# Shaping a minibinder against an ABM domain protein

Our target is an ABM domain-containing protein from Alphaproteobacteria. Its binding site is mostly helical, with small and nonpolar side chains bordered by charged ones.

Target sequence: MKTESIFRVDKFAVPAQSRDAFMARLQVTHKTLGAADGCVQNLVLEQVSGAGEFNVVTIVEWRDTAAYENARQAAQQRQKENGFDPQSYFRELGIKADLGNYTPMSEGFSSAL

Starting binder, 63 residues: SNAAVDLWLTLFEKAGSLEELFDAVIENAGKFNDKTREMIVDYFQSQDPELAKKLEAVFESLS

This is the structural model for those sequences.
Amino acid sequence: MKTESIFRVDKFAVPAQSRDAFMARLQVTHKTLGAADGCVQNLVLEQVSGAGEFNVVTIVEWRDTAAYENARQAAQQRQKENGFDPQSYFRELGIKADLGNYTPMSEGFSSAL
Amino acid sequence: SNAAVDLWLTLFEKAGSLEELFDAVIENAGKFNDKTREMIVDYFQSQDPELAKKLEAVFESLS
């Protein structure tokens, strides 16, 4: 059965004073996810214009639901093992985060890419 | 499987210093695939090129 990609899209409003710390960690963690089996692509985007509140956006495309679920479960396990709480991390840095998972809409949107 | 990626992320997120991370990577050197080895070396190259050299030598010895 054909399955659709899962796009994990994280949006961050990163204060200037927290940018270096956030980006240093993100560079390692996000680059590493690009090497994961099931990762089709990953992007880190910086806002260059516009009035939107989120100045950093990350996108990971997972091949299918199983690949996404495996990555999600592994991340939760690492967080548990290491005592890492993303909510506390964001709060400490003053970061607002909007985290979501998306699937392409195929009918009527010409999804031949 | 993603065992190598997951291990690298675990070690990176847990270590309290560059030296702790290096030691943990050496202890687990045989558990990384080529892609993850490249990423680990790139990280150490940005932090301490001499450690990156040592790590490359260890990975090459396992190949």

Every structure and every effect on binding described here comes from computation, not from experiment.

In the starting model, the binder's first helix lays V5, W8, L9 and F12 across a patch formed by target V28, T29, T32, A35 and A36. Binder D6 and E13 form salt bridges with target R78, while the third helix meets target V28, K31, T32 and A35. Each design is made from, and compared with, the best one so far, which we call the parent.

## The first helix and its neighbours

Up, down or flat: where does predicted binding go after F to R at position 12?

Prediction: Down, by a lot. The parent's F12 rests against target V28 and T29, whereas the variant cannot be placed reliably on the target. A charged group is probably a poor substitute for a ring that covers methyl groups.

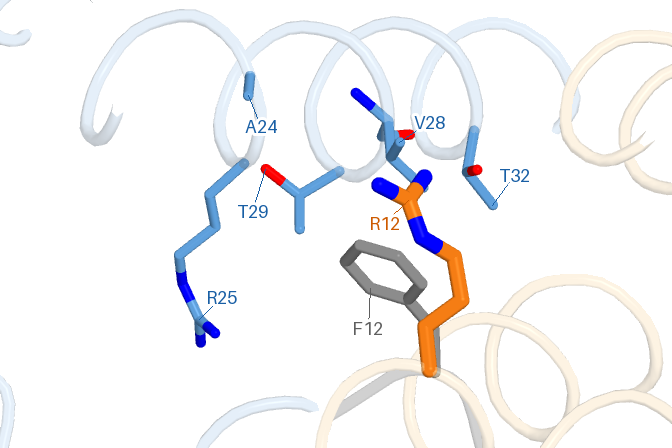
F to R at position 12, overlaid on the parent's pose, with the old side chain gray, the new one orange, and target residues including V28 and T29 blue. The close-ups each come from a single predicted structure, whose polar contacts are dashed; the text goes by what most predictions agree on, which may be fewer bonds.

Do D to W at position 6 and K to R at position 35 together weaken or strengthen the modelled association?

Prediction: They weaken it greatly. In the parent, D6 pairs with target R78, and K35, on the third helix, touches target A35. The variant has no dependable bound structure, and we cannot apportion the loss between the substitutions.

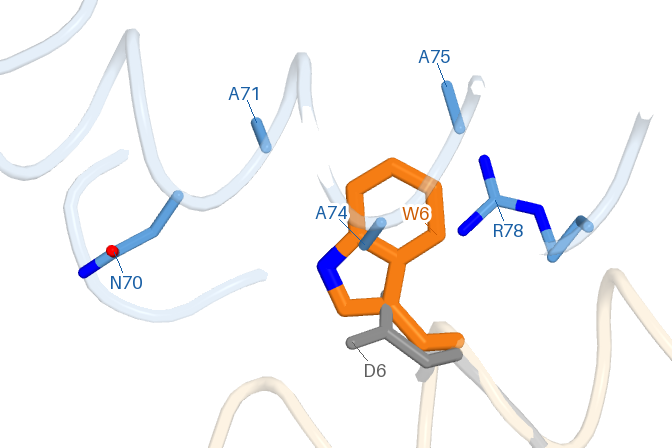
D to W at position 6, overlaid on the parent's pose near target N70, A74 and R78.

Does T to R at position 10 improve recognition of the target?

Prediction: No, computed recognition worsens sharply. Binder T10 lies against target R78 and makes a backbone hydrogen bond to target N82. With arginine there, no convincing complex emerges, so we have no new contacts to explain the loss.

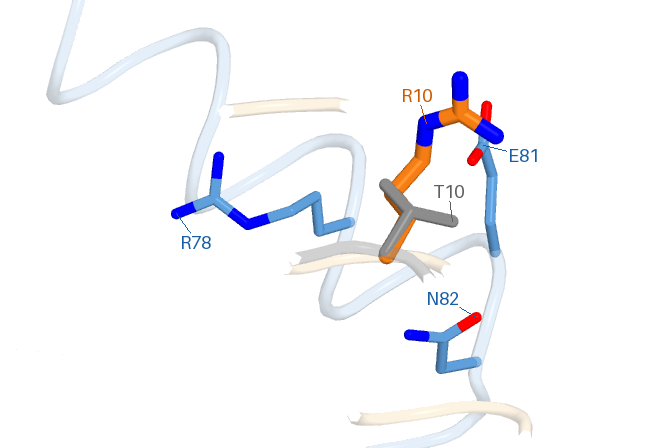
T to R at position 10, overlaid on the parent's pose near target R78, E81 and N82.

Would you expect K to T at position 14 to improve on the parent?

Prediction: No, it is a step backward. Binder K14 leans on target N82, which the shorter threonine only grazes. That target residue also loses its hydrogen bond with binder T10 and gains one with binder E13. Reach seems to matter here.

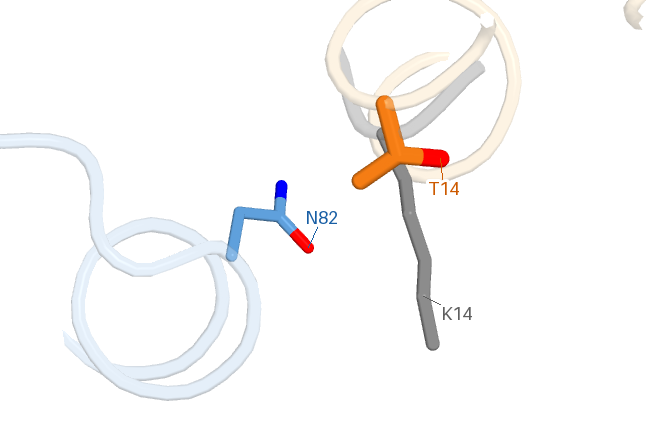
K to T at position 14, beside target N82.

After D to Y at position 6, is predicted binding up, down or flat?

Prediction: Far down. Tyrosine removes the charge that pairs with target R78, and the binder's placement becomes uncertain. Presumably this ring gains nothing in this parent to repay the lost salt bridge.

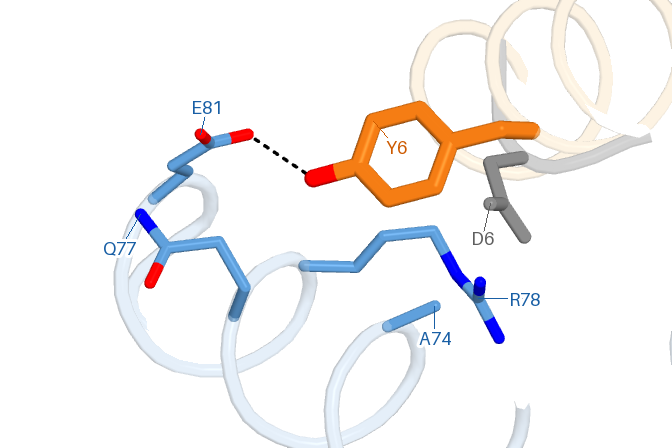
D to Y at position 6, with target A74, Q77, R78 and E81.

Does L to Y at position 9 weaken or strengthen the computed association?

Prediction: It weakens it severely. Binder L9 sits mid-interface among target T29, T32 and R78, and the variant finds no reliable fit. A longer, rigid ring may be too much for that space.

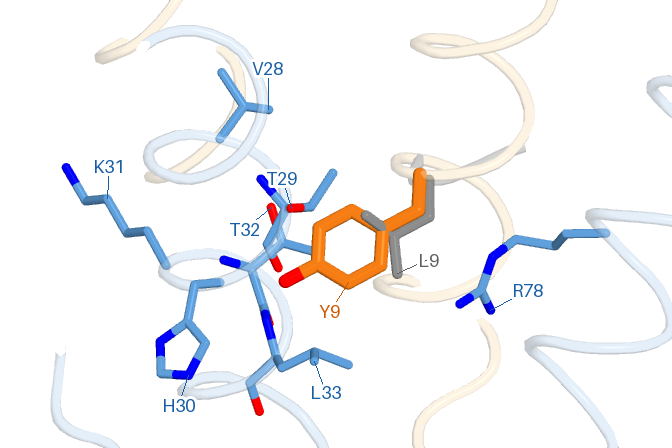
L to Y at position 9, overlaid on the parent's pose among target T29, T32, L33 and R78.

Do D to L at position 6 and F to I at position 12 confer better recognition?

Prediction: No, modelled recognition is far worse, with no clear binding arrangement. The binder gives up both the acid that pairs with target R78 and the ring that covers target V28 and T29. Either loss could be responsible.

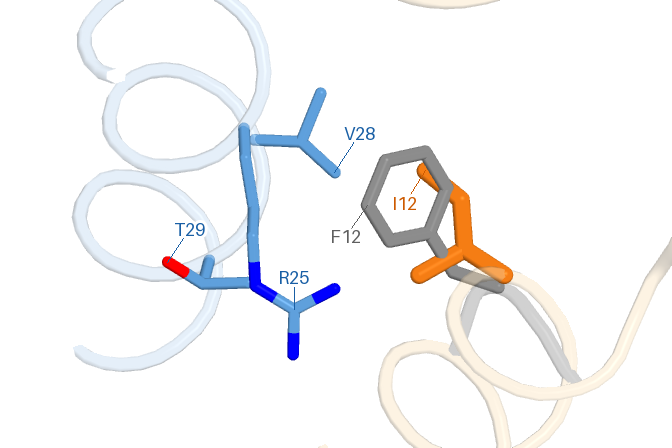
F to I at position 12, overlaid on the parent's pose near target R25, V28 and T29.

## The third helix at target K31

Is M to I at position 39 an improvement on the parent?

Prediction: Yes, a large one, and this design becomes the parent. Binder M39 touches target K31, T32 and A35, while isoleucine keeps only K31. The contacts alone do not explain the gain, though a compact, less flexible side chain may let the helices settle more easily against the target.

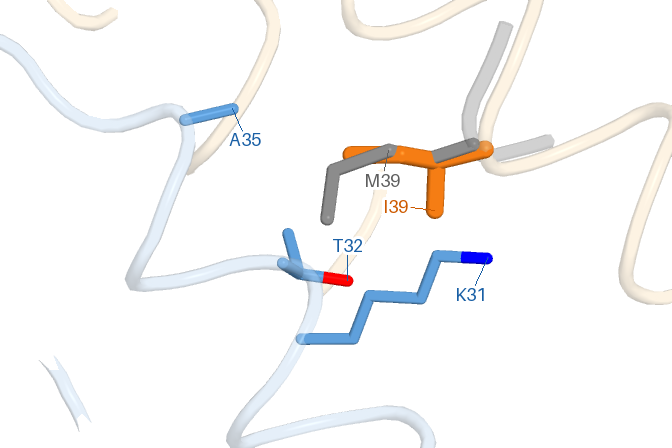
M to I at position 39, with target K31, T32 and A35.

## The nonpolar face and its rim

Up, down or flat: what is expected of binding after D to W at position 6?

Prediction: Up, and W6 is carried forward. The salt bridge to target R78 gives way to packing against target L33, A36, A71 and A74, plus a hydrogen bond to target N70. Tryptophan suits such a surface, offering a broad ring and a hydrogen-bond donor. Binder N2 and K35 gain hydrogen bonds to target N70 and the A35 backbone, respectively, while binder F12 loses touch with target T29.

This same substitution fares badly alongside binder R35 and M39. Context evidently matters, although we cannot tell which of those residues makes the difference.

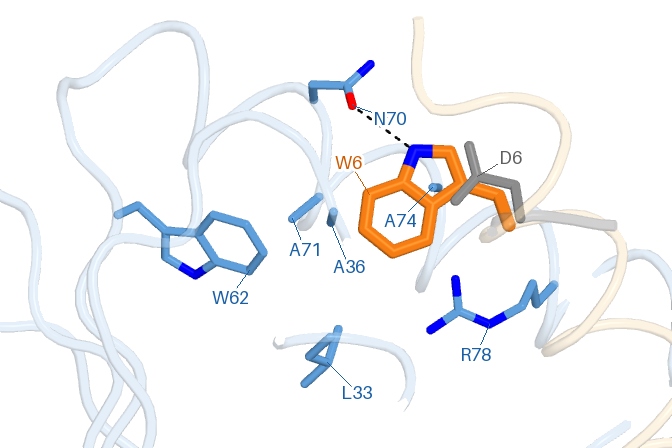
D to W at position 6, with target L33, A36, N70, A71, A74 and R78.

Does F to Q at position 12 weaken or strengthen the predicted association?

Prediction: It weakens it greatly. In this parent, F12 lies against target R25 and V28; with glutamine, the model settles on no trustworthy complex. A flexible, polar amide probably cannot replace the ring's flat packing surface.

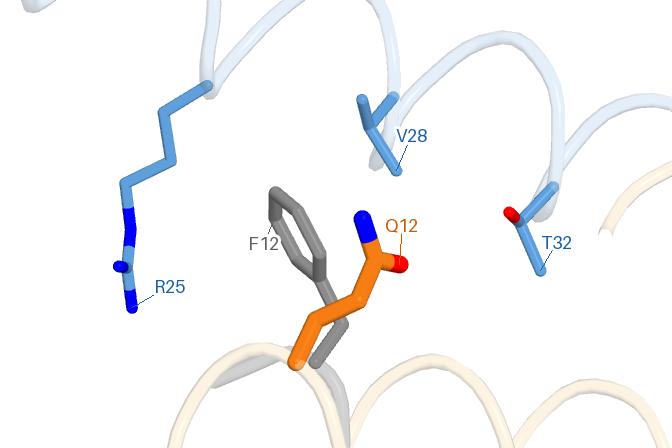
F to Q at position 12, overlaid on the parent's pose near target R25, V28 and T32.

Does pairing N to L at position 2 with F to S at position 12 improve recognition?

Prediction: No, computed recognition falls steeply. Binder L2 still touches target D37, but lacks asparagine's contact with target A36 and its hydrogen bonds to target N70 and the D37 backbone. Binder S12 scarcely reaches target V28. The hydrogen bonds from binder W6 and K35 also disappear, and either substitution may contribute to the decline.

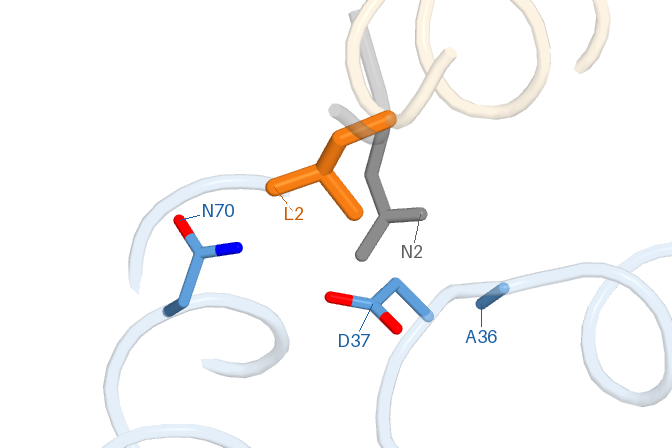
N to L at position 2, with target A36, D37 and N70.

Would you rank D to Q at position 42 above the parent?

Prediction: No, it is a long step backward. Binder D42 forms a salt bridge with target K31, and the neutral variant cannot be positioned with confidence. That charge pair plausibly anchors the third helix.

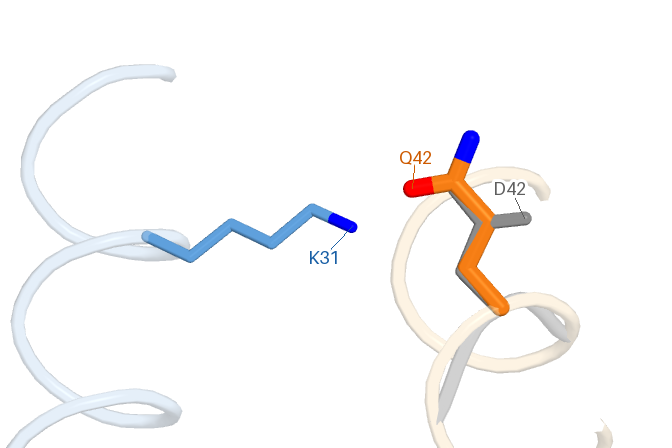
D to Q at position 42, overlaid on the parent's pose beside target K31.

Take V to M at position 5 with K to L at position 35: is modelled binding up, down or flat?

Prediction: Down, heavily, with no credible bound arrangement. The parent's V5 fits against target T32 and A36, and its K35 donates a hydrogen bond to the backbone of target A35. Methionine may crowd the first site, and leucine's side chain cannot donate at the second, but the effects are not separated.

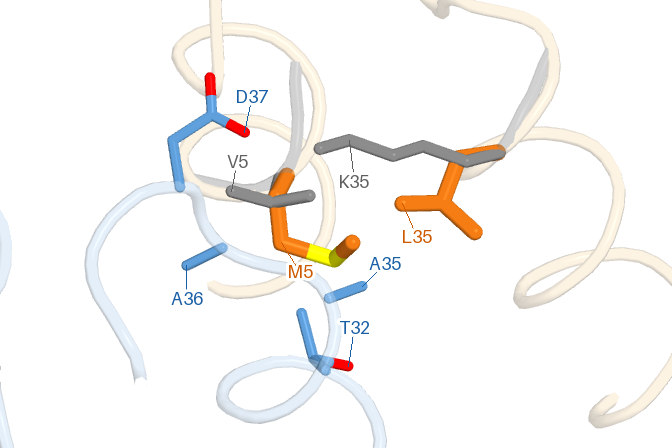
V to M at position 5 and K to L at position 35, overlaid on the parent's pose near target T32, A35 and A36.

Does L to K at position 9 weaken or strengthen the expected association?

Prediction: It weakens it drastically. Binder L9 nestles against target T32 and R78, whereas the variant's position is unresolved. Lysine would probably bury a positive charge beside that arginine. Taken with the tyrosine result, this suggests a need for moderate size and nonpolar character.

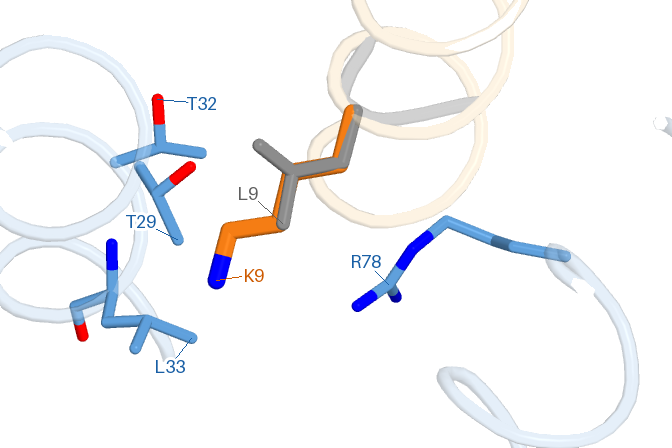
L to K at position 9, overlaid on the parent's pose among target T29, T32, L33 and R78.

Do F to Y at position 12 and T to I at position 36 confer improved recognition?

Prediction: Yes, modelled recognition improves, and both substitutions pass into the parent. Binder Y12 preserves the ring's packing against target R25 and V28. Binder I36 brushes target T32 and A35, where threonine makes no consistent contact. Binder I39 re-establishes contact with target K31, while binder K35 loses its hydrogen bond to target A35. Neither substitution can claim the gain alone.

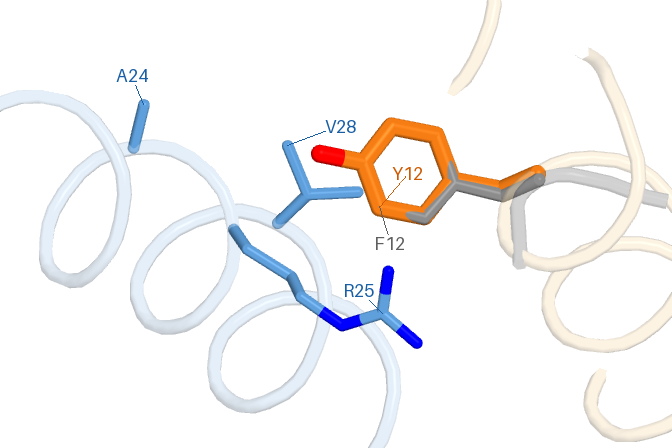
F to Y at position 12, with target A24, R25 and V28.

Is a design with Y to N at position 12 and I to Y at position 39 likely to improve on the parent?

Prediction: No, it is a major step backward. Binder N12 keeps target V28 but loses R25, and binder Y39 spreads over target K31, T32 and A35, much as methionine does. Binder V5 shifts from target T32 to A35, binder W8 leaves target V28, and the salt bridge from binder D42 to target K31 breaks. Extra bulk at position 39, the missing ring at position 12, or both may unseat the interface.

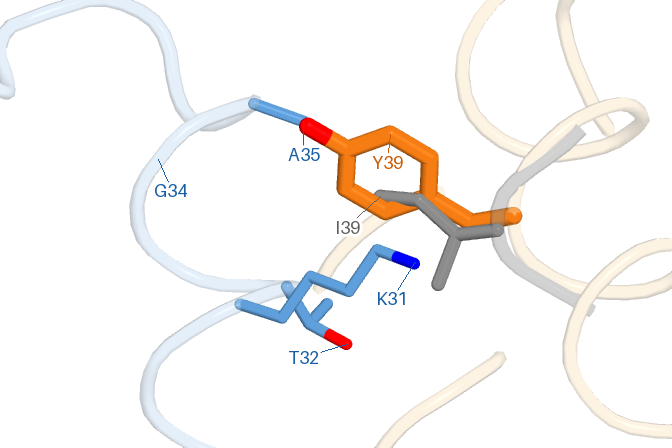
I to Y at position 39, with target K31, T32, G34 and A35.

## The edge at target E81 and N82

Up, down or flat: how does predicted binding respond to T to R at position 10 in this parent?

Prediction: Flat, so the parent stays. Binder R10 keeps the contact with target R78 and the backbone hydrogen bond to target N82, and adds a salt bridge to target E81. Meanwhile, binder W8 and K35 lose their packing against target V28 and A35, respectively, perhaps cancelling any benefit. A substitution that is very costly in the starting design is tolerated here.

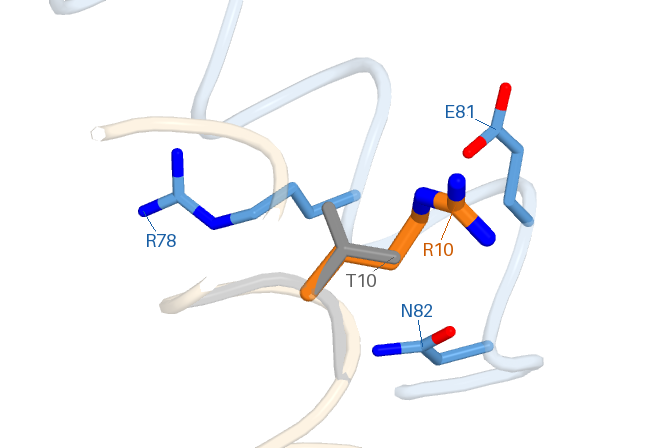
T to R at position 10, with target R78, E81 and N82.

## The whole interface

The best design of the series carries D to W at position 6, F to Y at position 12, T to I at position 36 and M to I at position 39. It is predicted to bind far better than the starting design, and its interface is modelled with confidence.

Final sequence: SNAAVWLWLTLYEKAGSLEELFDAVIENAGKFNDKIREIIVDYFQSQDPELAKKLEAVFESLS

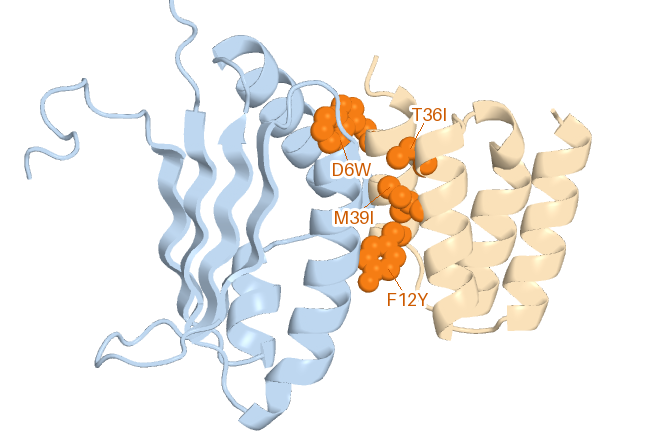
The final complex, with the target pale blue, the binder pale orange, and side chains that differ from the start as orange spheres.

So what does this target want? On the binder's first helix, the predictions favor tryptophan at position 6 against target L33, N70, A71 and A74, at least alongside binder I39 and K35. They favor leucine at position 9 and an aromatic ring at position 12, over target R25 and V28. Binder V5 and W8 complete this face, though neither is varied alone. On the third helix, they favor compact isoleucine at position 39 and an acid at position 42, both meeting target K31. Binder I36 is supported only in company with Y12.

Around the rim, the best model keeps binder N2 by target D37, binder E13 by target R78, and binder T10 and the long K14 by target N82. The predictions argue against charge or extra bulk at position 9, losing the ring at position 12, shortening position 14 to threonine and neutralizing position 42. They also favor judging each substitution in its own parent, since touching more of the target does not guarantee a better design.